# Designing a nanobody against a bacterial cold shock protein

The target is a bacterial cold shock protein: MAVFLHSGCRTSGQNLREERKREAMPEGKVKWFNEQKGFGFIEKDEGGDVFVHYSAIQSSGFKTLYEGQRVSFEVQTGQKGPAAVNVKPI

The starting nanobody, numbered sequentially along the chain: QVQLQESGGGLVQAGGSLRLSCAASGSSIINYLMGWYRQAPGKQRELVAVIYDDFTRYADSVKGRFTISRDNAKNTVYLQMDSLRPEDTAVYYCNARDMDNIFIMYWGQGTQVTVSS

Computed backbone of the complex, before any changes:
């Protein structure tokens, strides 16, 4: 069995996979976003709500979101709960 | 660093009211996003209401029936629940998210609310 996963050495746990499934990033709809206070919540397509702070918005300009806006994001688990990161309009 | 203690849950008939309290200790909650969540058996925990400074928001299912408020002098957040329905039956959890470090948050232990028909 060849270890063809060497992409420059066995990078981390990738040996299980480089073929890690190509996950589509989670998607959802912005429930609301308060621009002045810099936070809001996203309703995930898979169910549930996730907190989003303006600093997680991937934009070269002013970082805001609009109610009903479709976004992709990642979920990063904080100390006791998740927050959205890398939030992008789609 | 912040400890949250919920109280005020119990058994109530449909149409009735309850007021939940969340007393915080360890730090002032003034710069925390305070919130109430609930979890019914077999369901995901869901956001019910949040308060930060003068900003509040509610889940659609509770708008017009529930009111979140806080008393900074008592370091306490409240959830007034009116016109209760059997589907409001759940464990209600208080949550505090540090708005100076958004990856830090704390949960209370939960308080049971049971609404009988």

All structures and binding changes here are computed predictions, not experimental observations.

## 1. F55L

The binder's F55, in CDR2, rests against target W32, N34, K37 and F39. Compared with the starting design, F55L is predicted to bind about equally well. Leucine keeps only N34 and F39, but apparently supplies enough hydrophobic surface. The starting design remains the current lead.

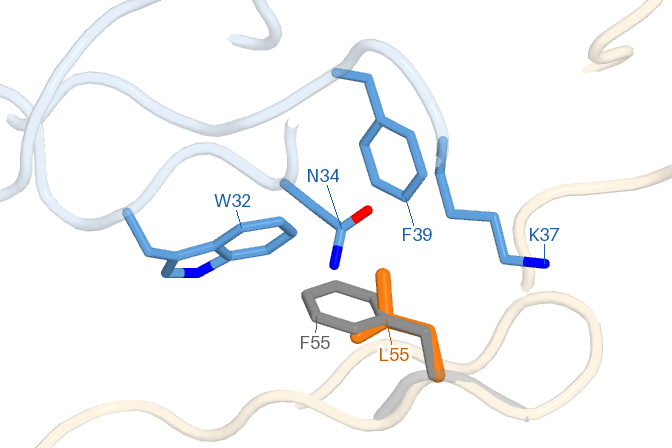
F55L beside target W32, N34, K37 and F39, with the old side chain gray, the new one orange and target residues blue. Only one of the repeated predictions is pictured each time, with dashes for its possible hydrogen bonds; a bond that most other predictions lack is treated as absent in the text.

## 2. L33G, D53N, F103H

L33 in CDR1 touches target F39, F41 and F51, D53 in CDR2 forms a salt bridge with target K37, and F103 in CDR3 meets target Q76, G78, A83 and V85. These replacements make the binder far less sticky in the model, and no reliable bound arrangement emerges. Losing hydrophobic packing and a charge pair together could explain it.

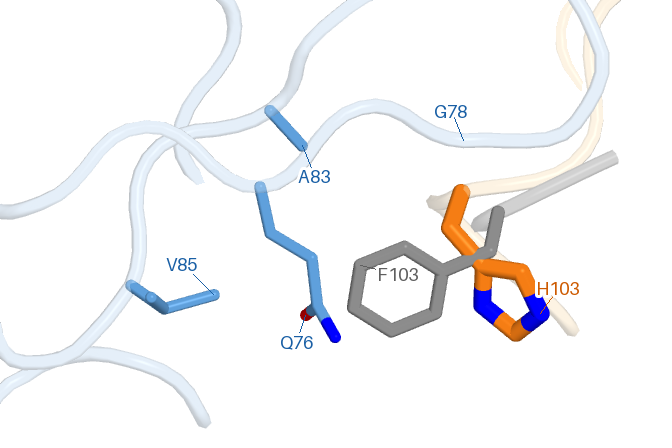
F103H, overlaid on the earlier pose, with target Q76, G78, A83 and V85.

## 3. F55D, I102T

F55 covers the target's W32/F39 patch, while I102 in CDR3 touches target F51 and H53. The pair is a predicted loss for binding. T102 keeps both partners, but D55 trades its packing for a hydrogen bond to target N34. A carboxylate is probably a poor cover for aromatic rings.

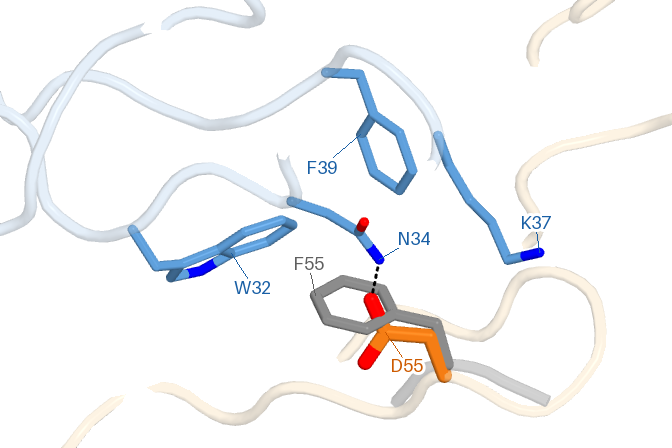
F55D with target W32, N34, K37 and F39.

## 4. Y58S, I104T

Y58 in CDR2 has no lasting target contact, and I104 in CDR3 leans on target Q79. With these replacements, the modelled hold tightens, and the variant becomes the current lead. Neither new residue touches the target consistently, but the binder's R57 gains a salt bridge to target E67. The benefit may therefore be indirect.

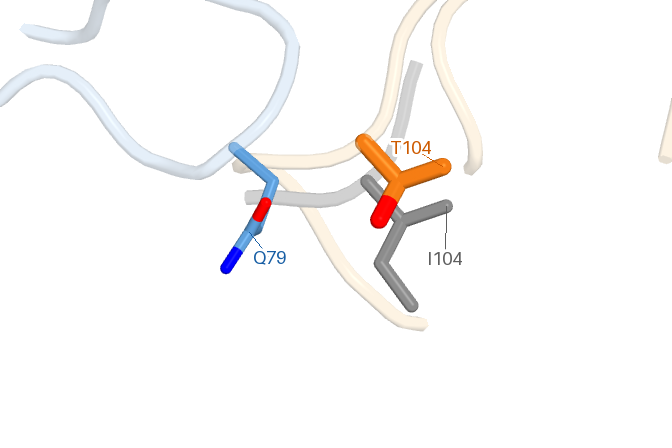
I104T near target Q79.

## 5. T104I, M105Q

In the current lead's CDR3, T104 has no steady partner and M105 touches target G81. In this variant, the predicted hold is weaker. The restored I104 only grazes target Q79, Q105 meets target K80 and G81, and the binder's D53 stops packing against target K37. These small shifts do not clearly explain the loss.

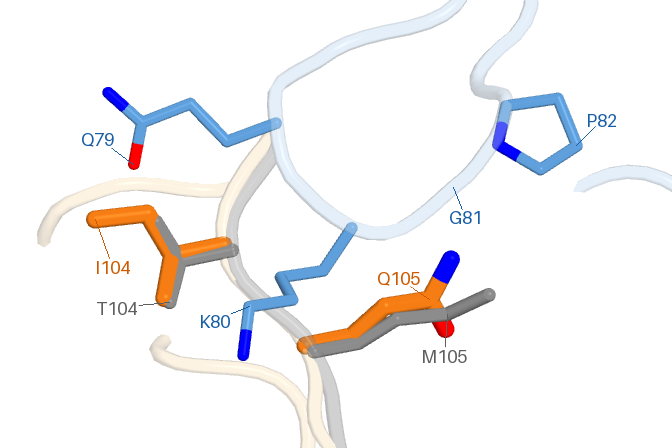
M105Q and T104I with target Q79, K80, G81 and P82.

## 6. R97V

R97 in CDR3 lies against target F51 and hydrogen-bonds to the backbone of target P82. R97V versus the current lead: stronger predicted binding, so it is carried forward.

Valine keeps F51 but gives up the hydrogen bond. In the framework, Y37 now reaches target F41 and R45 makes a backbone hydrogen bond with target D49, although E46 comes near that same negative charge. The binder's L33 loses target F41, and Q44 loses its bond to target G48. The smaller side chain may let the binder settle differently, with a net benefit.

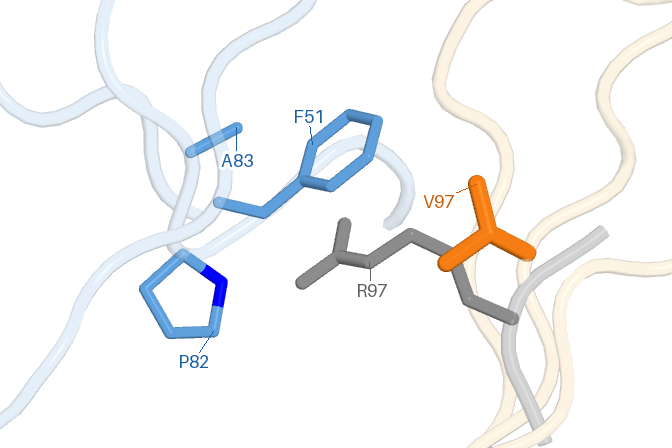
R97V with target F51, P82 and A83.

## 7. L33N, V50S, Y52F

L33 touches target F39 and F51. In CDR2, V50 sits on target W32 and F41, and Y52 on target K37 and F39. The replacements leave the binder far less sticky by prediction, with no dependable pose. Putting two small polar groups against the aromatic face is a plausible cause, though the lost tyrosine hydroxyl could also matter.

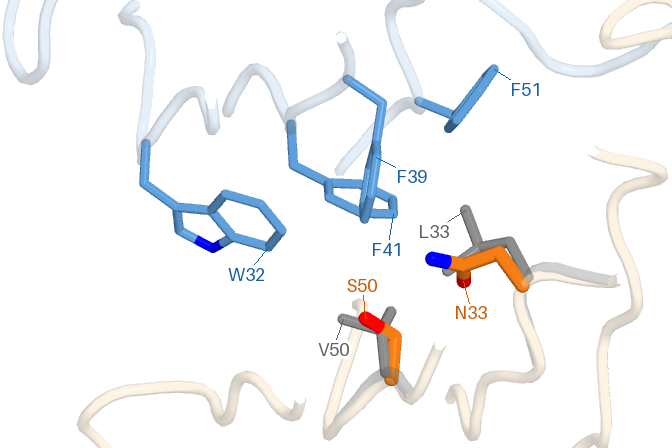
L33N and V50S, overlaid on the earlier pose, with target W32, F39, F41 and F51.

## 8. R57Y, V97R, M105Q

R57 in CDR2 rests on target W32, and V97 on target F51. M105 now spans target F51, K80, G81 and P82, with a backbone hydrogen bond to Q79. This set is a large computed loss for binding.

Y57 keeps W32 and R97 regains its bond to P82, but Q105 reaches only K80 and G81. The framework contacts gained with V97 also disappear. Less packing at 105 and in the framework may both contribute.

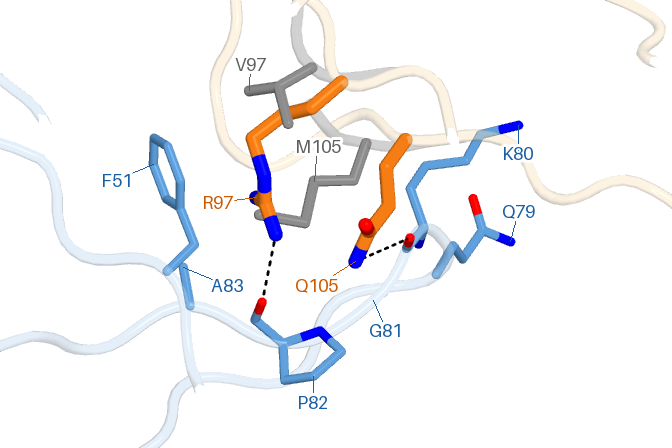
M105Q and V97R with target F51 and Q79 through A83.

## 9. R57L

The binder's R57 lies against the ring of target W32. With R57L alone, the predicted hold loosens sharply. The pose shifts, L57 meets target K31 and F41 instead, and the framework's Y37, Q44 and R45 lose contacts. Arginine often pairs well with tryptophan, and this contact may help keep the binder in register.

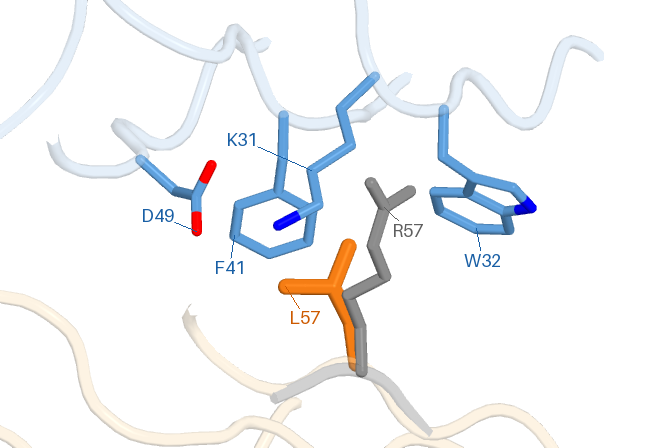
R57L with target K31, W32, F41 and D49, the old binder overlaid on the new pose.

## 10. V50A, D54K, F55M

Within CDR2, V50 touches target W32 and F41, D54 pairs with target K37, and F55 covers target W32, N34, K37 and F39. In this variant, the modelled hold is much weaker. A50 keeps only F41, M55 keeps only W32, and both the D53 and D54 salt bridges vanish. Thinner packing and a positive charge introduced near K37 probably add up.

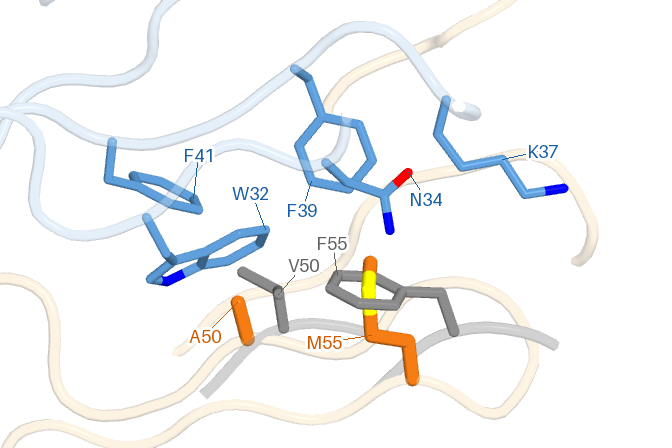
F55M and V50A with target W32, N34, K37, F39 and F41.

## 11. L33R, R57Y

L33 sits on target F39 and F51, and R57 on target W32. This pair versus the current lead: far weaker predicted binding, with no trustworthy pose. Burying a long, charged side chain at 33 could be costly, but Y57 may share the responsibility.

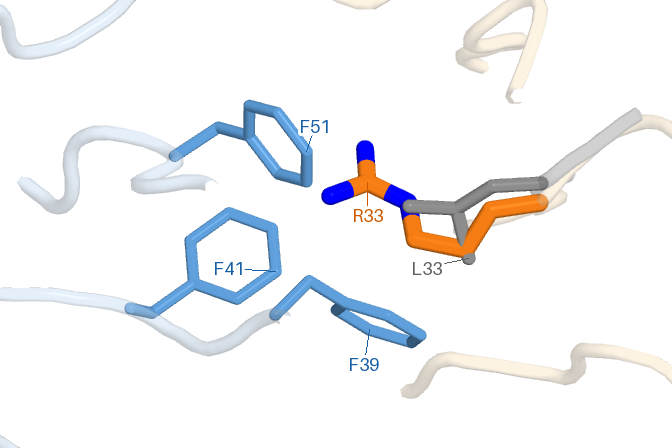
L33R with target F39, F41 and F51.

## 12. Y52R, F103L, M105V

Y52 touches target K37 and F39, F103 now touches target H53 and K80, and M105 bridges target F51 and the Q79–P82 loop. The replacements render the binder much less sticky in the model. R52 finds no steady partner, L103 meets only Q76, V105 keeps only K80, and the binder's D53 loses its salt bridge. Arginine may be unwelcome beside K37, and valine too short to replace methionine's packing.

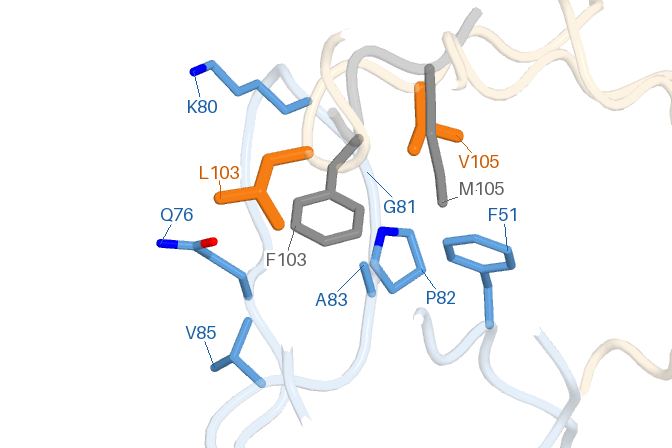
M105V and F103L with target F51, Q76, K80 through A83, and V85.

## 13. F103I, T104S, M105W

F103 meets target H53 and K80, T104 brushes target Q79 and K80, and M105 lies between target F51 and that loop. Together these replacements are a large predicted loss.

I103 keeps H53, S104 has no steady contact, and W105 touches target F51 and K80 through A83. Meanwhile the binder's M99 loses F51, and R45 loses its bond to target D49. Tryptophan may gain its contacts by crowding its neighbours.

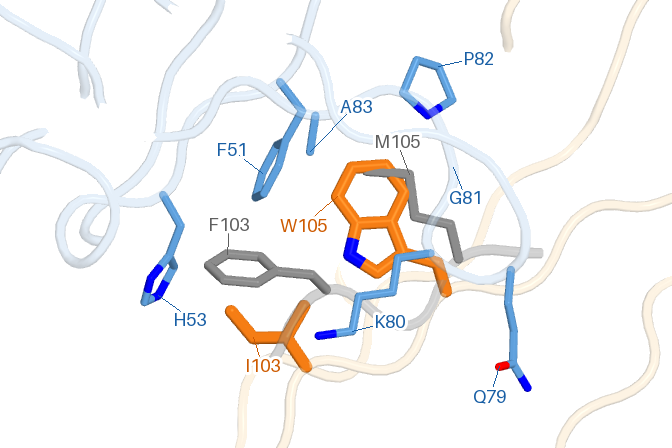
M105W and F103I with target F51, H53 and Q79 through A83.

## 14. F55I, I102V

F55 covers target W32, N34, K37 and F39, while I102 now only skims target K80. With this pair, the computed hold loosens. V102 reaches target F51 and H53, but I55 keeps only K37. The binder's D54 loses its salt bridge, and M99 and M105 both lose F51. Isoleucine branches closer to the backbone than leucine and may fit less well, though V102 could also be disturbing CDR3.

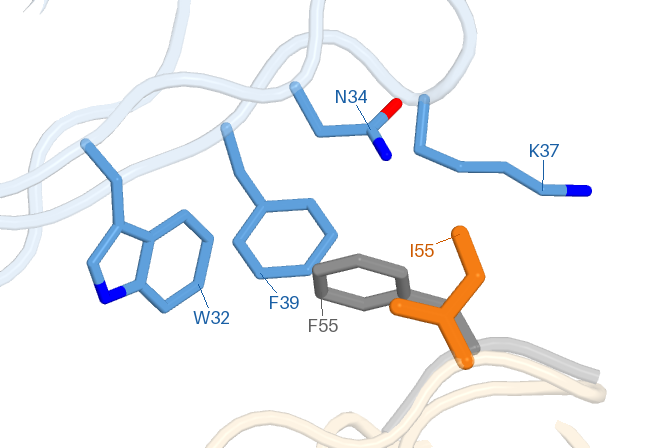
F55I with target W32, N34, K37 and F39.

## 15. R57T, I102M, F103L

R57 touches target W32, I102 grazes target K80, and F103 meets target H53 and K80. In this variant, the predicted hold is essentially unchanged, so the current lead stays. T57 keeps W32, M102 still grazes K80, and L103 keeps H53. Arginine is thus not indispensable at 57 in this combination, perhaps because threonine preserves the W32 contact that leucine lost.

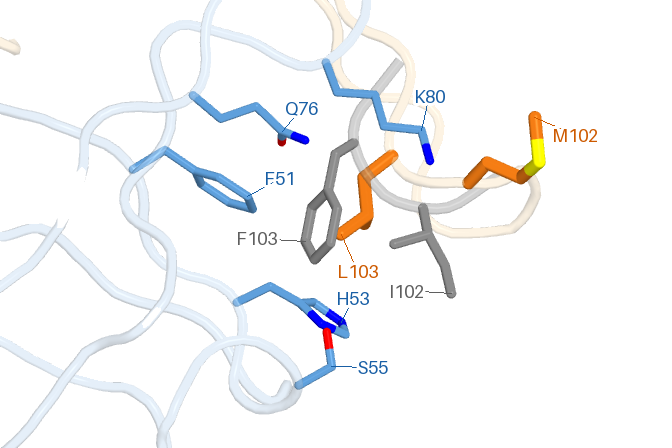
F103L and I102M with target F51, H53, S55, Q76 and K80.

## 16. I102H, F103S

I102 and F103 lie by target K80, and F103 also reaches target H53. This pair versus the current lead: about equivalent by prediction, and not carried forward. H102 has no steady contact and S103 only brushes K80, suggesting that these positions contribute little in this lead.

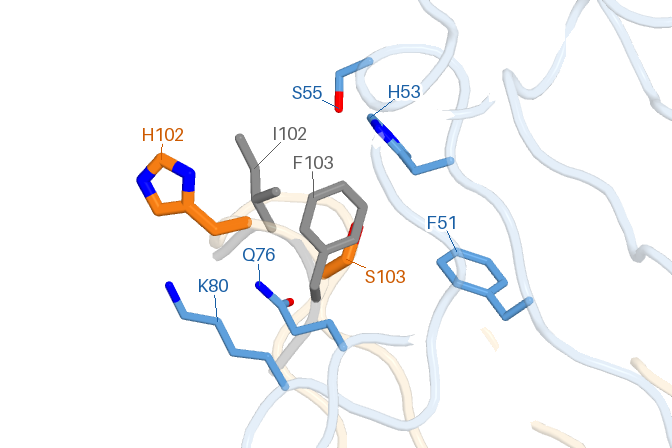
F103S and I102H with target F51, H53, S55, Q76 and K80.

## 17. I29V, V97R, M105A

I29 in CDR1 has no lasting target contact, V97 touches target F51, and M105 packs between target F51 and the Q79–P82 loop. These replacements make the binder stickier in the model, giving a new current lead.

V29 stays clear of the target. R97 packs against target F51 and G81 and hydrogen-bonds to the backbones of G81 and P82. A105 retains only the backbone bond to target Q79, and the binder's R57 regains its salt bridge to target E67. Alanine may make room for arginine to reach the loop, although no variant isolates that effect.

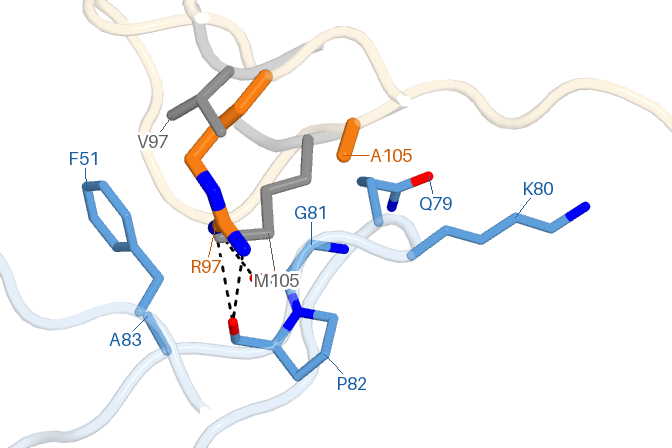
M105A and V97R with target F51 and Q79 through A83.

## What the predictions favor

The best design is variant 17, predicted to bind far better than the start. It carries I29V, Y58S, I104T and M105A, with R97 restored: QVQLQESGGGLVQAGGSLRLSCAASGSSVINYLMGWYRQAPGKQRELVAVIYDDFTRSADSVKGRFTISRDNAKNTVYLQMDSLRPEDTAVYYCNARDMDNIFTAYWGQGTQVTVSS

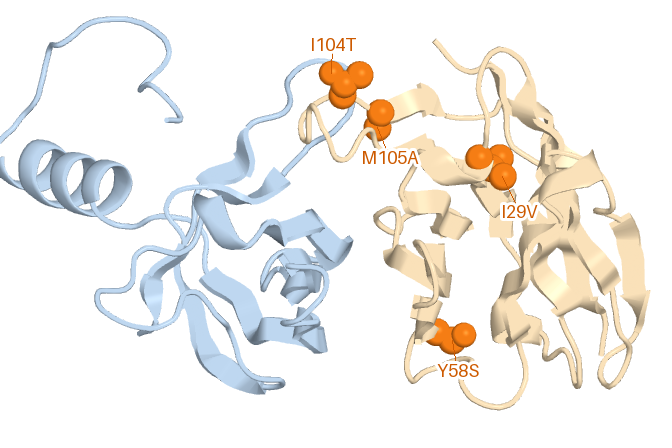
The final complex, with the target pale blue, the binder pale orange and side chains that differ from the start as orange spheres.

The predictions favor hydrophobic cover over the target's aromatic face of W32, F39, F41 and F51. The binder supplies it through L33, V50, Y52, F55 and M99, helped by framework Y37 and L47. Leucine is tolerated at 55. Acidic D53 and D54 complement target K37, and position 57 seems to need a side chain that stays on target W32, with arginine also able to reach E67.

In CDR3, the model favors hydrogen bonds to the backbone of the target's Q79–P82 loop. Positions 97 and 105 are best considered together: valine does well with methionine, and arginine with alanine. Positions 102 and 103 are permissive in the V97 background, though both make more contacts in the final design.

Leucine at 57 is the clearest thing to avoid. Going only by combined replacements, the predictions also disfavor glycine or polar residues at 33, smaller residues at 50, positive charges at 52 or 54, aspartate at 55, and glutamine or tryptophan at 105.